Designing a nanobody against the archaeal sulfur reduction protein DsrE

An arginine on a strand of DsrE was the landmark of this site, which also took in hydrophobic residues and charged helices.

Target sequence: MFKEDLCLRKTLTIILYRGPYASQRVDVGLAIAEKALERGYGVNIFLYMDAVHAPKKGQMPRYFPNVGEKLRALAEKGARIRACSRCAAARGYVEEDAKDGVYPTSQYVDGVAIVNLRELGDWIKLSDKVIVI

Starting nanobody: QWQLVESGGGLVQAGGSLRLSCTASGFYFWFYDFGWYRQTAGNEREWVALIVNNTRIVYADSVKGRFTISRDNAKNTVYLQMNSLKPEDTAVYYCTAIYPYYYGTVKEYWGQGTPVTVSS

Backbone model:
Amino acid sequence: MFKEDLCLRKTLTIILYRGPYASQRVDVGLAIAEKALERGYGVNIFLYMDAVHAPKKGQMPRYFPNVGEKLRALAEKGARIRACSRCAAARGYVEEDAKDGVYPTSQYVDGVAIVNLRELGDWIKLSDKVIVI
Amino acid sequence: QWQLVESGGGLVQAGGSLRLSCTASGFYFWFYDFGWYRQTAGNEREWVALIVNNTRIVYADSVKGRFTISRDNAKNTVYLQMNSLKPEDTAVYYCTAIYPYYYGTVKEYWGQGTPVTVSS
């Protein structure tokens, strides 16, 4: 009863498919996510295609905001961040078979999970707004 | 595989405080939402507190202002600070880990429970 209503707030899902540091699309997507969290929205960020590089550990950009640390910070603020398993596997991020629907990796900052693309379908159905950047 | 272990329960006088802990292993801790439920002598479990999306906290009306849920992602631990305890708070307290939106459903994992008795 009550736990079925846990997610009563409006939800925004942001789908990112461009890699970090190749354009400012990831930066814009993350800025939108931060503002939406500040306004009390639920925020989902789905990383598709080259965007699966965004949460990689050890990024040391000299002249760019650190996208990996931004993602970790957004997760701490309540964003749910997931990466497509097929995209991540193709790029070397999947290290083990899935455990309870999550593919373990040591290569991502905390707060980001690799999952099956089917979970994006759930996010789309349950979100009030979906944007692709 | 998954394991949730509660601790910190016990006997306390009315007006007293207890801090419950729940340590998770085998989970991607930061991925899950967490909550506390309790089961009283009436044999119905009721939710007490939930922490959703790492930041959104919801309390049952009966515990608002007295109980505080928190999580420490570095220690894979969820806490329930219980202040101003009343005899009505006597129950077995359960930690839960919640995976929302798994194939259109909610998936829950439960600990073994820790008993709390509040005496008059």
């Amino acid at each position: 009863m009550f736990k079925e209503d846990l997610c009563l707030r409006k939800t925004l899902t942001i789908i990112l498919y461009r890699g970090p540091y190749a354009s400012q699309r990831v930066d814009v997507g993350l800025a939108i996510a931060e503002k939406a969290l500040e306004r009390g929205y639920g925020v989902n960020i789905f990383l598709y295609m080259d965007a699966v590089h965004a949460p990689k550990k050890g990024q040391m950009p000299r002249y760019f905001p650190n996208v990996g640390e931004k993602l970790r910070a957004l997760a701490e603020k309540g964003a749910r961040i997931r990466a497509c398993s097929r995209c991540a596997a193709a790029r070397g991020y999947v290290e083990e078979d899935a455990k309870d629907g999550v593919y373990p990796t040591s290569q991502y900052v905390d707060g980001v999970a690799i999952v099956n693309l089917r979970e994006l379908g759930d996010w789309i159905k349950l979100s009030d707004k979906v944007i692709v950047i | 595989q998954w394991q949730l272990v509660e601790s910190g329960g016990g006997l306390v006088q009315a007006g007293g405080s207890l801090r419950l802990s729940c340590t998770a292993s085998g989970f991607y801790f930061w991925f899950y939402d967490f909550g506390w439920y309790r089961q009283t002598a009436g044999n119905e479990r009721e939710w007490v507190a939930l922490i959703v999306n790492n930041t959104r906290i919801v309390y049952a009306d009966s515990v608002k202002g007295r109980f505080t849920i928190s999580r420490d992602n570095a220690k894979n631990t969820v806490y329930l600070q219980m202040n101003s305890l009343k005899p009505e708070d006597t129950a077995v307290y359960y930690c839960t880990a919640i995976y929302p939106y798994y194939y259109g459903t909610v998936k829950e994992y439960w600990g073994q429970g820790t008993p709390v008795t509040v005496s008059s």

That arginine is Arg80, with each chain numbered sequentially rather than by an antibody scheme. All structures and changes in binding were computed, not measured.

The first mutant combined F31V, N54Q and V106Y. In CDR1, Phe31 lay against the target's Arg82, Val102, Ala113 and Val115. Asn54 in CDR2 hydrogen-bonded to the target's Glu76 backbone, and Val106 in CDR3 had no consistent partner. Judged against the start, the predicted hold was firmer, and this became the running best. Val31 kept only Arg82, Gln54 rested on target Gly78, and Tyr106 grazed target Met1. This mutant alone could not show which substitution helped.

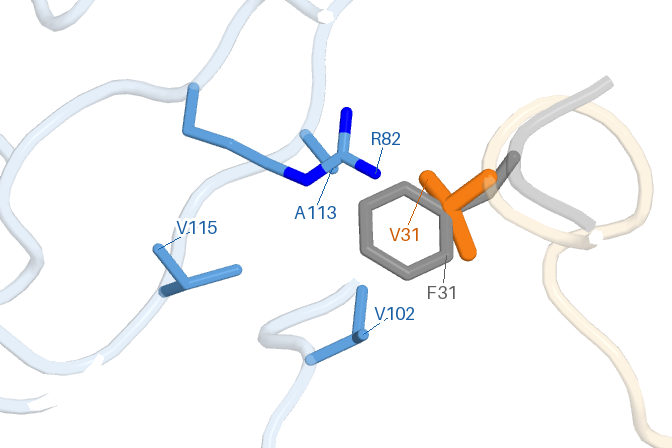
F31V, with the old side chain gray, the new one orange, and target Arg82, Val102, Ala113 and Val115 blue. These views use one predicted model apiece and draw its polar contacts as dashes; the text goes by what most predictions agree on, which may be fewer bonds.

T55V changed a CDR2 threonine that brushed the target's Glu76 and Lys77. Think of it as a predicted upgrade, and it was kept. Val55 settled against Lys77, and binder Phe27 reached target Pro104. A methyl in place of the hydroxyl probably suited the lysine's hydrocarbon stem.

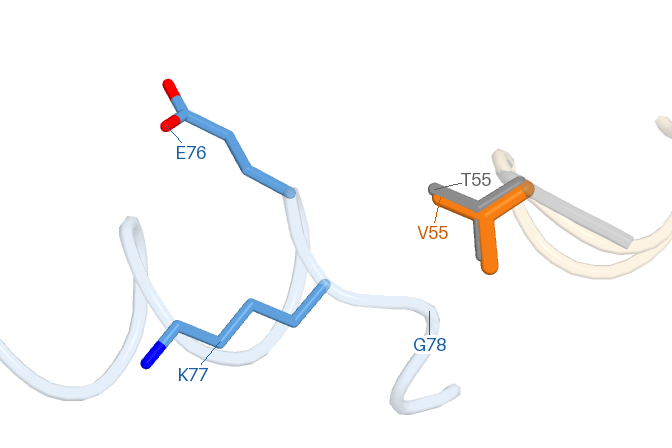
T55V beside target Glu76, Lys77 and Gly78.

D33G removed the CDR1 aspartate that formed a salt bridge with target Arg80. Predicted binding fell sharply. Gly33 had no lasting contact, and the nanobody shifted, making some new contacts but losing its hydrogen bonds from Asn53 to Arg80 and from Tyr103 to target Asp122. The salt bridge seemed to position the binder, and Asp33 stayed.

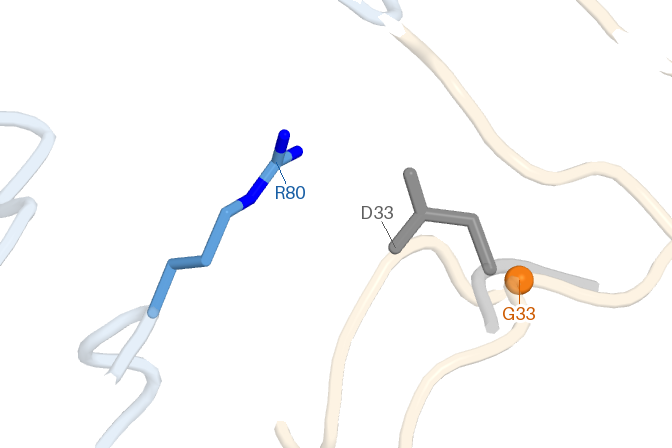
D33G beside target Arg80.

W30H replaced a CDR1 tryptophan lying across the target's helical Ala75 and Glu76 and loop residues Asp110 and Gly111. Against the running best, the modelled hold was far looser. No reliable pose emerged, so it is only a guess that the smaller ring could not span helix and loop.

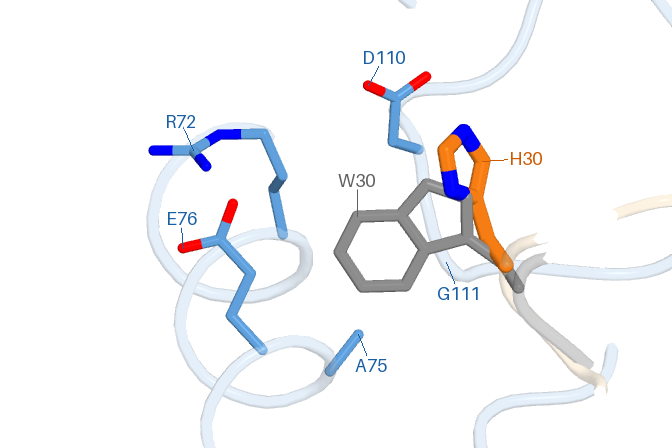
W30H with target Ala75, Glu76, Asp110 and Gly111.

G104Y put a side chain on a CDR3 glycine that had no regular contact. It counted as a computed upgrade and was carried forward. Tyr104 leaned on the target's Asp122 and Lys125, and its backbone hydrogen-bonded to Asp122. Binder Tyr101 gained a hydrogen bond to target Asn44 and packing with Asp122 and Trp123, though the Phe27 contact went. The ring likely added surface while steadying a flexible loop.

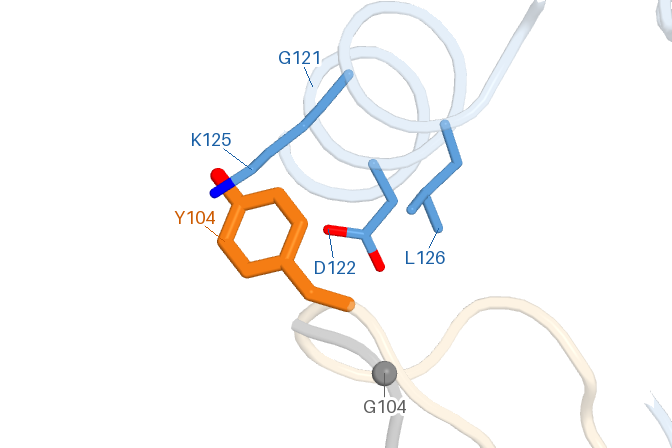
G104Y with target Gly121, Asp122, Lys125 and Leu126.

W30E returned to the tryptophan covering target Ala75, Glu76, Asp110 and Gly111. Expected binding was greatly reduced. Glu30 lost that packing and sat near Asp110, where the two negative charges probably repelled. A new contact between binder Leu50 and target Leu6 did not compensate.

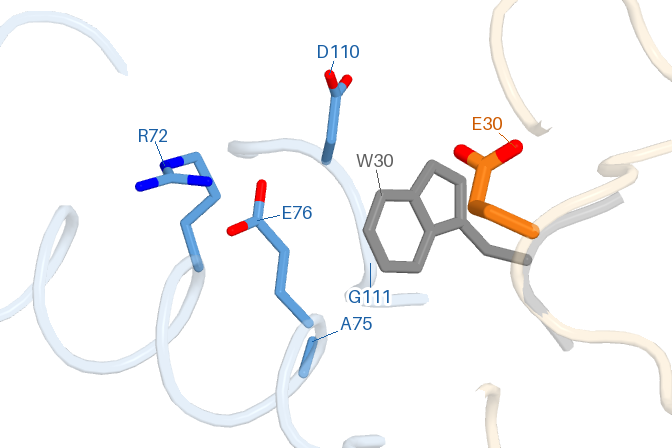
W30E with target Ala75, Glu76, Asp110 and Gly111.

Y101D altered the CDR3 tyrosine that bonded to target Asn44 and nestled among Arg80, Asp122, Trp123 and Leu126. The predicted grip was much looser than the running best's. Asp101 was left near the like-charged Asp122, and binder Tyr103 and Tyr104 each lost an interaction with that residue. Lost packing and repulsion plausibly unsettled the loop together.

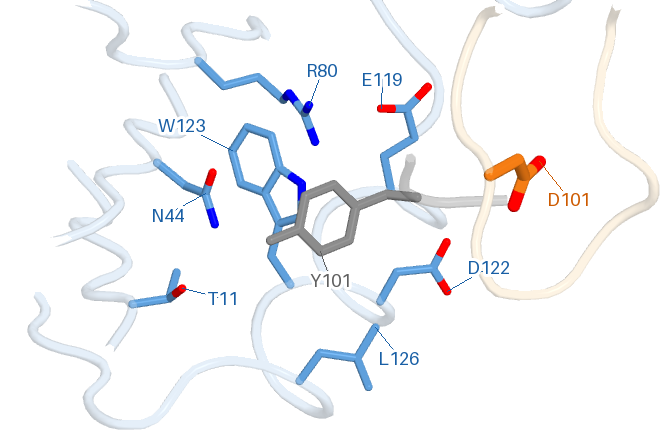
Y101D among target Asn44, Arg80, Asp122, Trp123 and Leu126.

R56K swapped a CDR2 arginine that touched target Arg9 despite their shared charge. Think of it as neutral for predicted binding, so Arg56 remained. Lys56 lay on target Leu8 instead, apparently trading one modest contact for another.

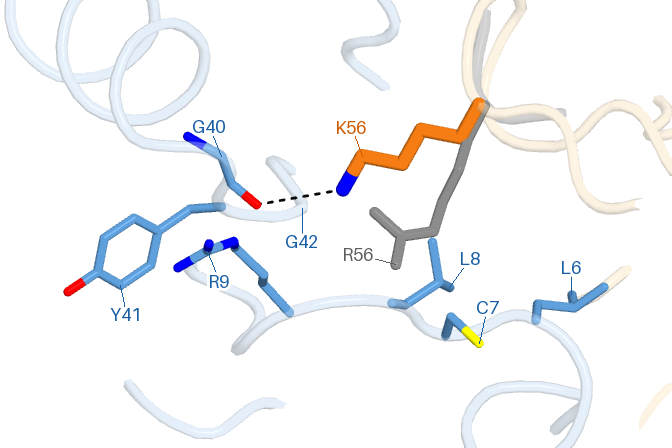
R56K near target Leu6, Leu8 and Arg9.

D33T put threonine in place of the aspartate paired with target Arg80. Computed binding dropped steeply, and the binder could not be placed with confidence. Taken with the glycine result, this suggested that the position needed its negative charge, for which a hydroxyl was no substitute.

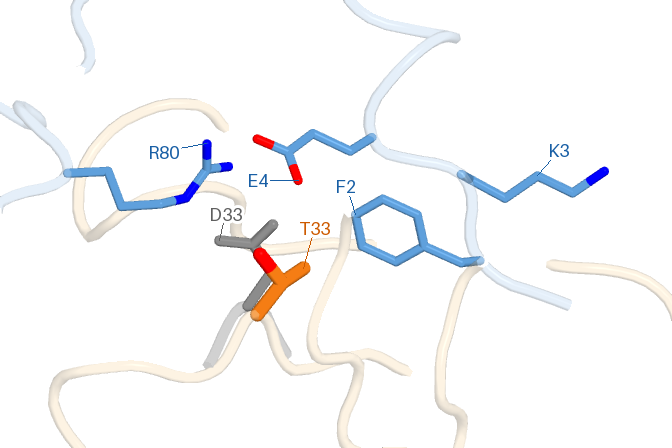
D33T with target Phe2, Lys3, Glu4 and Arg80.

Y99R changed a CDR3 tyrosine that touched and hydrogen-bonded to target Glu119. Judged against the running best, the modelled hold was firmer, and the substitution was kept. Arg99 formed a salt bridge with Glu119 and a hydrogen bond to the target's Asp100 backbone, while binder Val31 gained target Val102. These gains presumably outweighed having the target's positive Arg82 nearby.

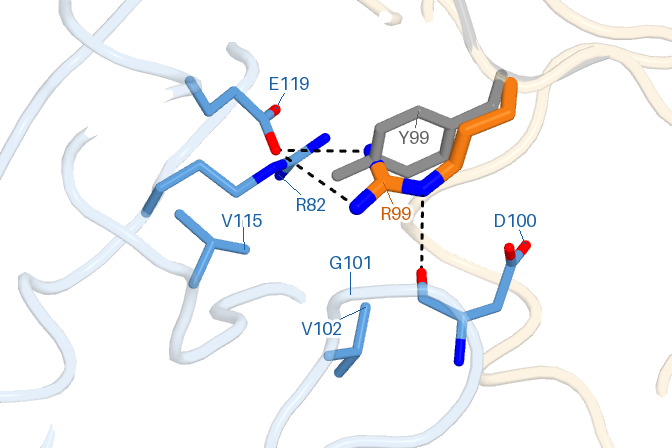
Y99R with target Arg82, Asp100 and Glu119.

Y103K replaced a CDR3 tyrosine that rested on target Arg118 and bonded through its backbone to Asp122. This was a predicted downgrade. Lys103 held no stable contact, although binder Tyr28 picked up target Val112. A ring can lie along an arginine, whereas lysine may have been pushed away by its charge.

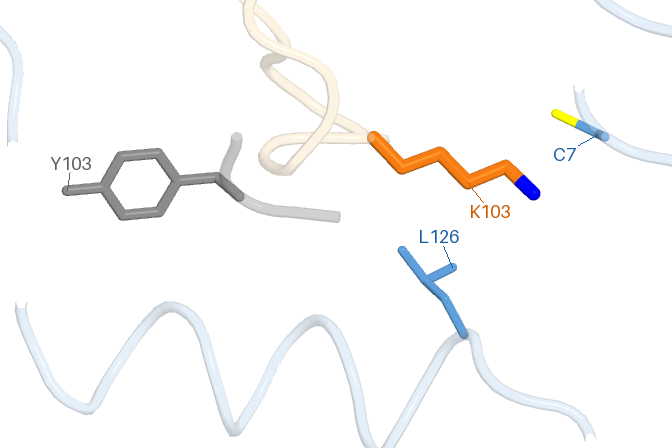
Y103K, with the old binder laid onto the new pose, and target Cys7 and Leu126.

Y28L changed a CDR1 tyrosine that sat on target Val102 and Ala113 and hydrogen-bonded to the backbone of Gly111 and Val112. Modelled binding was much weaker. Leu28 kept only Val102, and the CDR2 contacts rearranged. Leucine's shorter reach and lack of a hydroxyl were the likely causes.

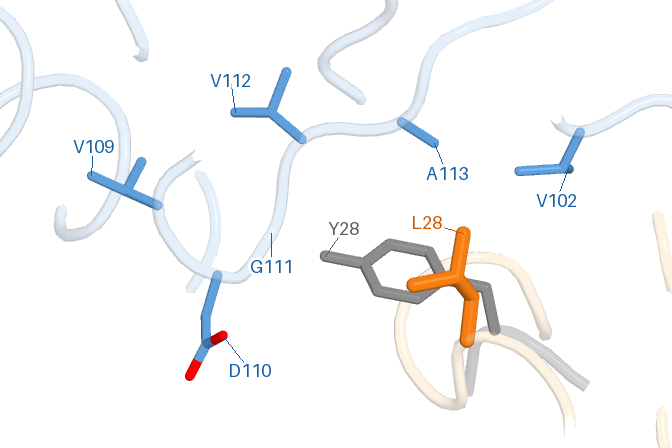
Y28L with target Val102, Gly111, Val112 and Ala113.

The next mutant combined V52I, Y102G and E108I. Val52 in CDR2 skimmed target Arg80, while in CDR3 Tyr102 skimmed target Asp122 and Glu108 had no steady partner. The computed hold was far looser than the running best's. Ile52 reached target Leu6, Gly102 stayed marginal and Ile108 found no partner. Binder Tyr101 gained a bond to target Asp100 but lost its packing with Arg80, Asp122 and Trp123. A neighbouring glycine may have loosened it, but no single substitution can be blamed.

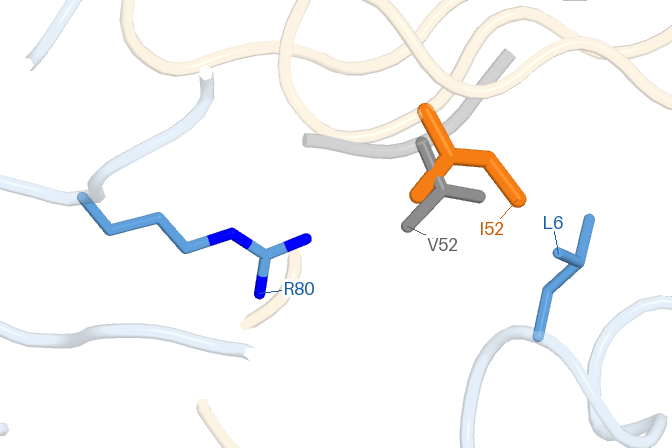
V52I with target Leu6 and Arg80.

V31F restored the original phenylalanine where valine touched target Arg82 and Val102. Think of it as a downgrade to expected binding. Phe31 added target Ala113 and Val115, yet binder Tyr101 again came away from Arg80, Asp122 and Trp123. The bulkier residue perhaps won local contact at the cost of seating CDR3, so valine was preferred, at least in this background.

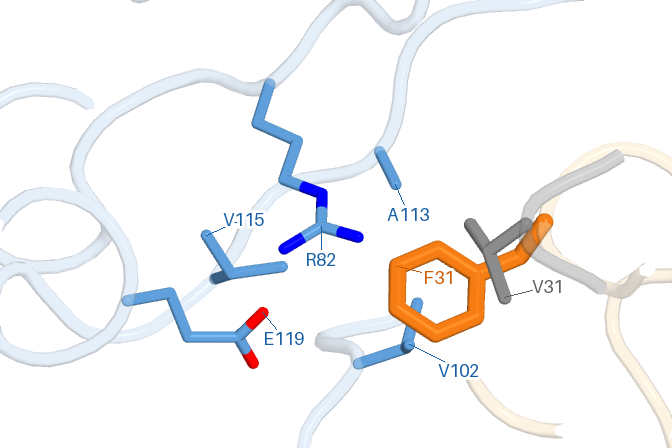
V31F with target Arg82, Val102, Ala113 and Val115.

W30R put a positive charge where tryptophan covered target Ala75, Glu76, Asp110 and Gly111. Predicted binding was severely reduced. Arg30 touched only Gly111, the binder moved, and its Tyr28 lost its backbone partners and target Ala113. With histidine, glutamate and arginine all faring badly, this patch seemed to need a broad ring despite its acidic residues.

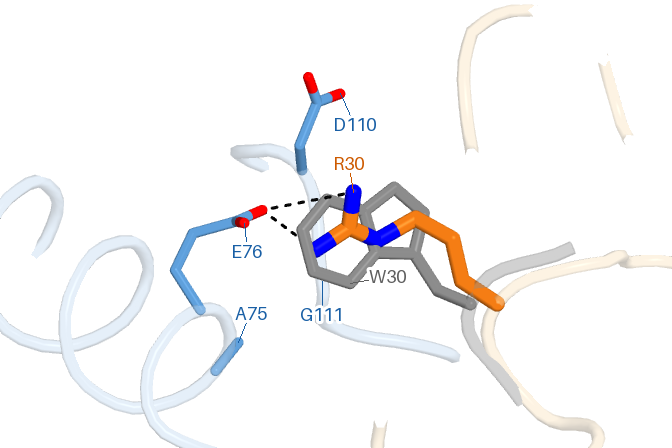
W30R with target Ala75, Glu76, Asp110 and Gly111.

Y28W enlarged the ring that lay on target Val102 and Ala113 and bonded to the Gly111 and Val112 backbone. Against the running best, the predicted hold was far looser. Trp28 touched target Val102 and Pro104 without those hydrogen bonds. As with leucine, hydrophobic contact apparently could not replace a well-placed hydroxyl.

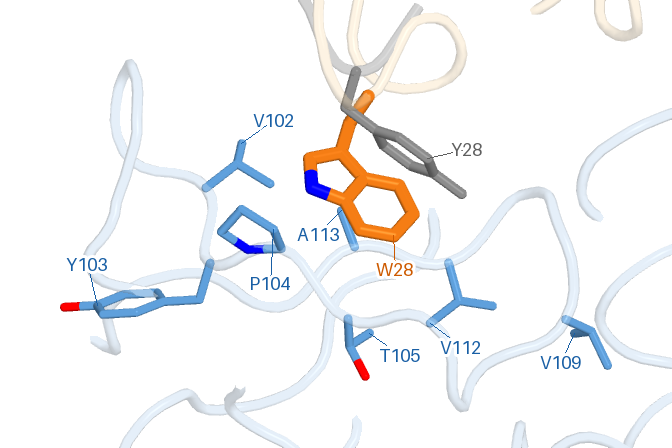
Y28W with target Val102, Pro104, Val112 and Ala113.

The best design overall carried F31V, N54Q, T55V, Y99R, G104Y and V106Y, and was predicted to bind far better than the start.

Its sequence: QWQLVESGGGLVQAGGSLRLSCTASGFYFWVYDFGWYRQTAGNEREWVALIVNQVRIVYADSVKGRFTISRDNAKNTVYLQMNSLKPEDTAVYYCTAIRPYYYYTYKEYWGQGTPVTVSS

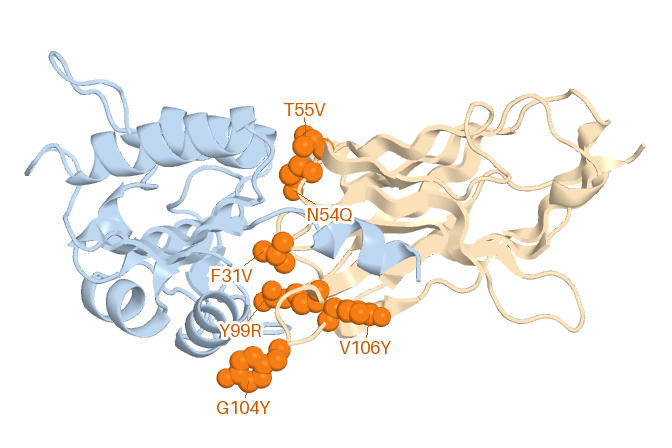
The whole final complex, with the target pale blue, the binder pale orange and side chains that differ from the start as orange spheres.

The predictions favored a binder anchored by Tyr28, Trp30, Asp33 and Tyr101. That meant a tyrosine at 28 to reach the target's loop backbone, a broad aromatic at 30 to span helix and loop, an acid at 33 to pair with target Arg80, and a tyrosine at 101 seated between Arg80 and the helix bearing Trp123. Along that helix they also favored binder Arg99 opposite target Glu119, and tyrosines at binder positions 103 and 104. Valine suited positions 31 and 55, while 56 accepted arginine or lysine. They disfavored acids beside target Asp110 or Asp122, positive side chains replacing the rings at binder positions 30 and 103, and extra bulk that gained contacts locally while unseating the binder's Tyr101.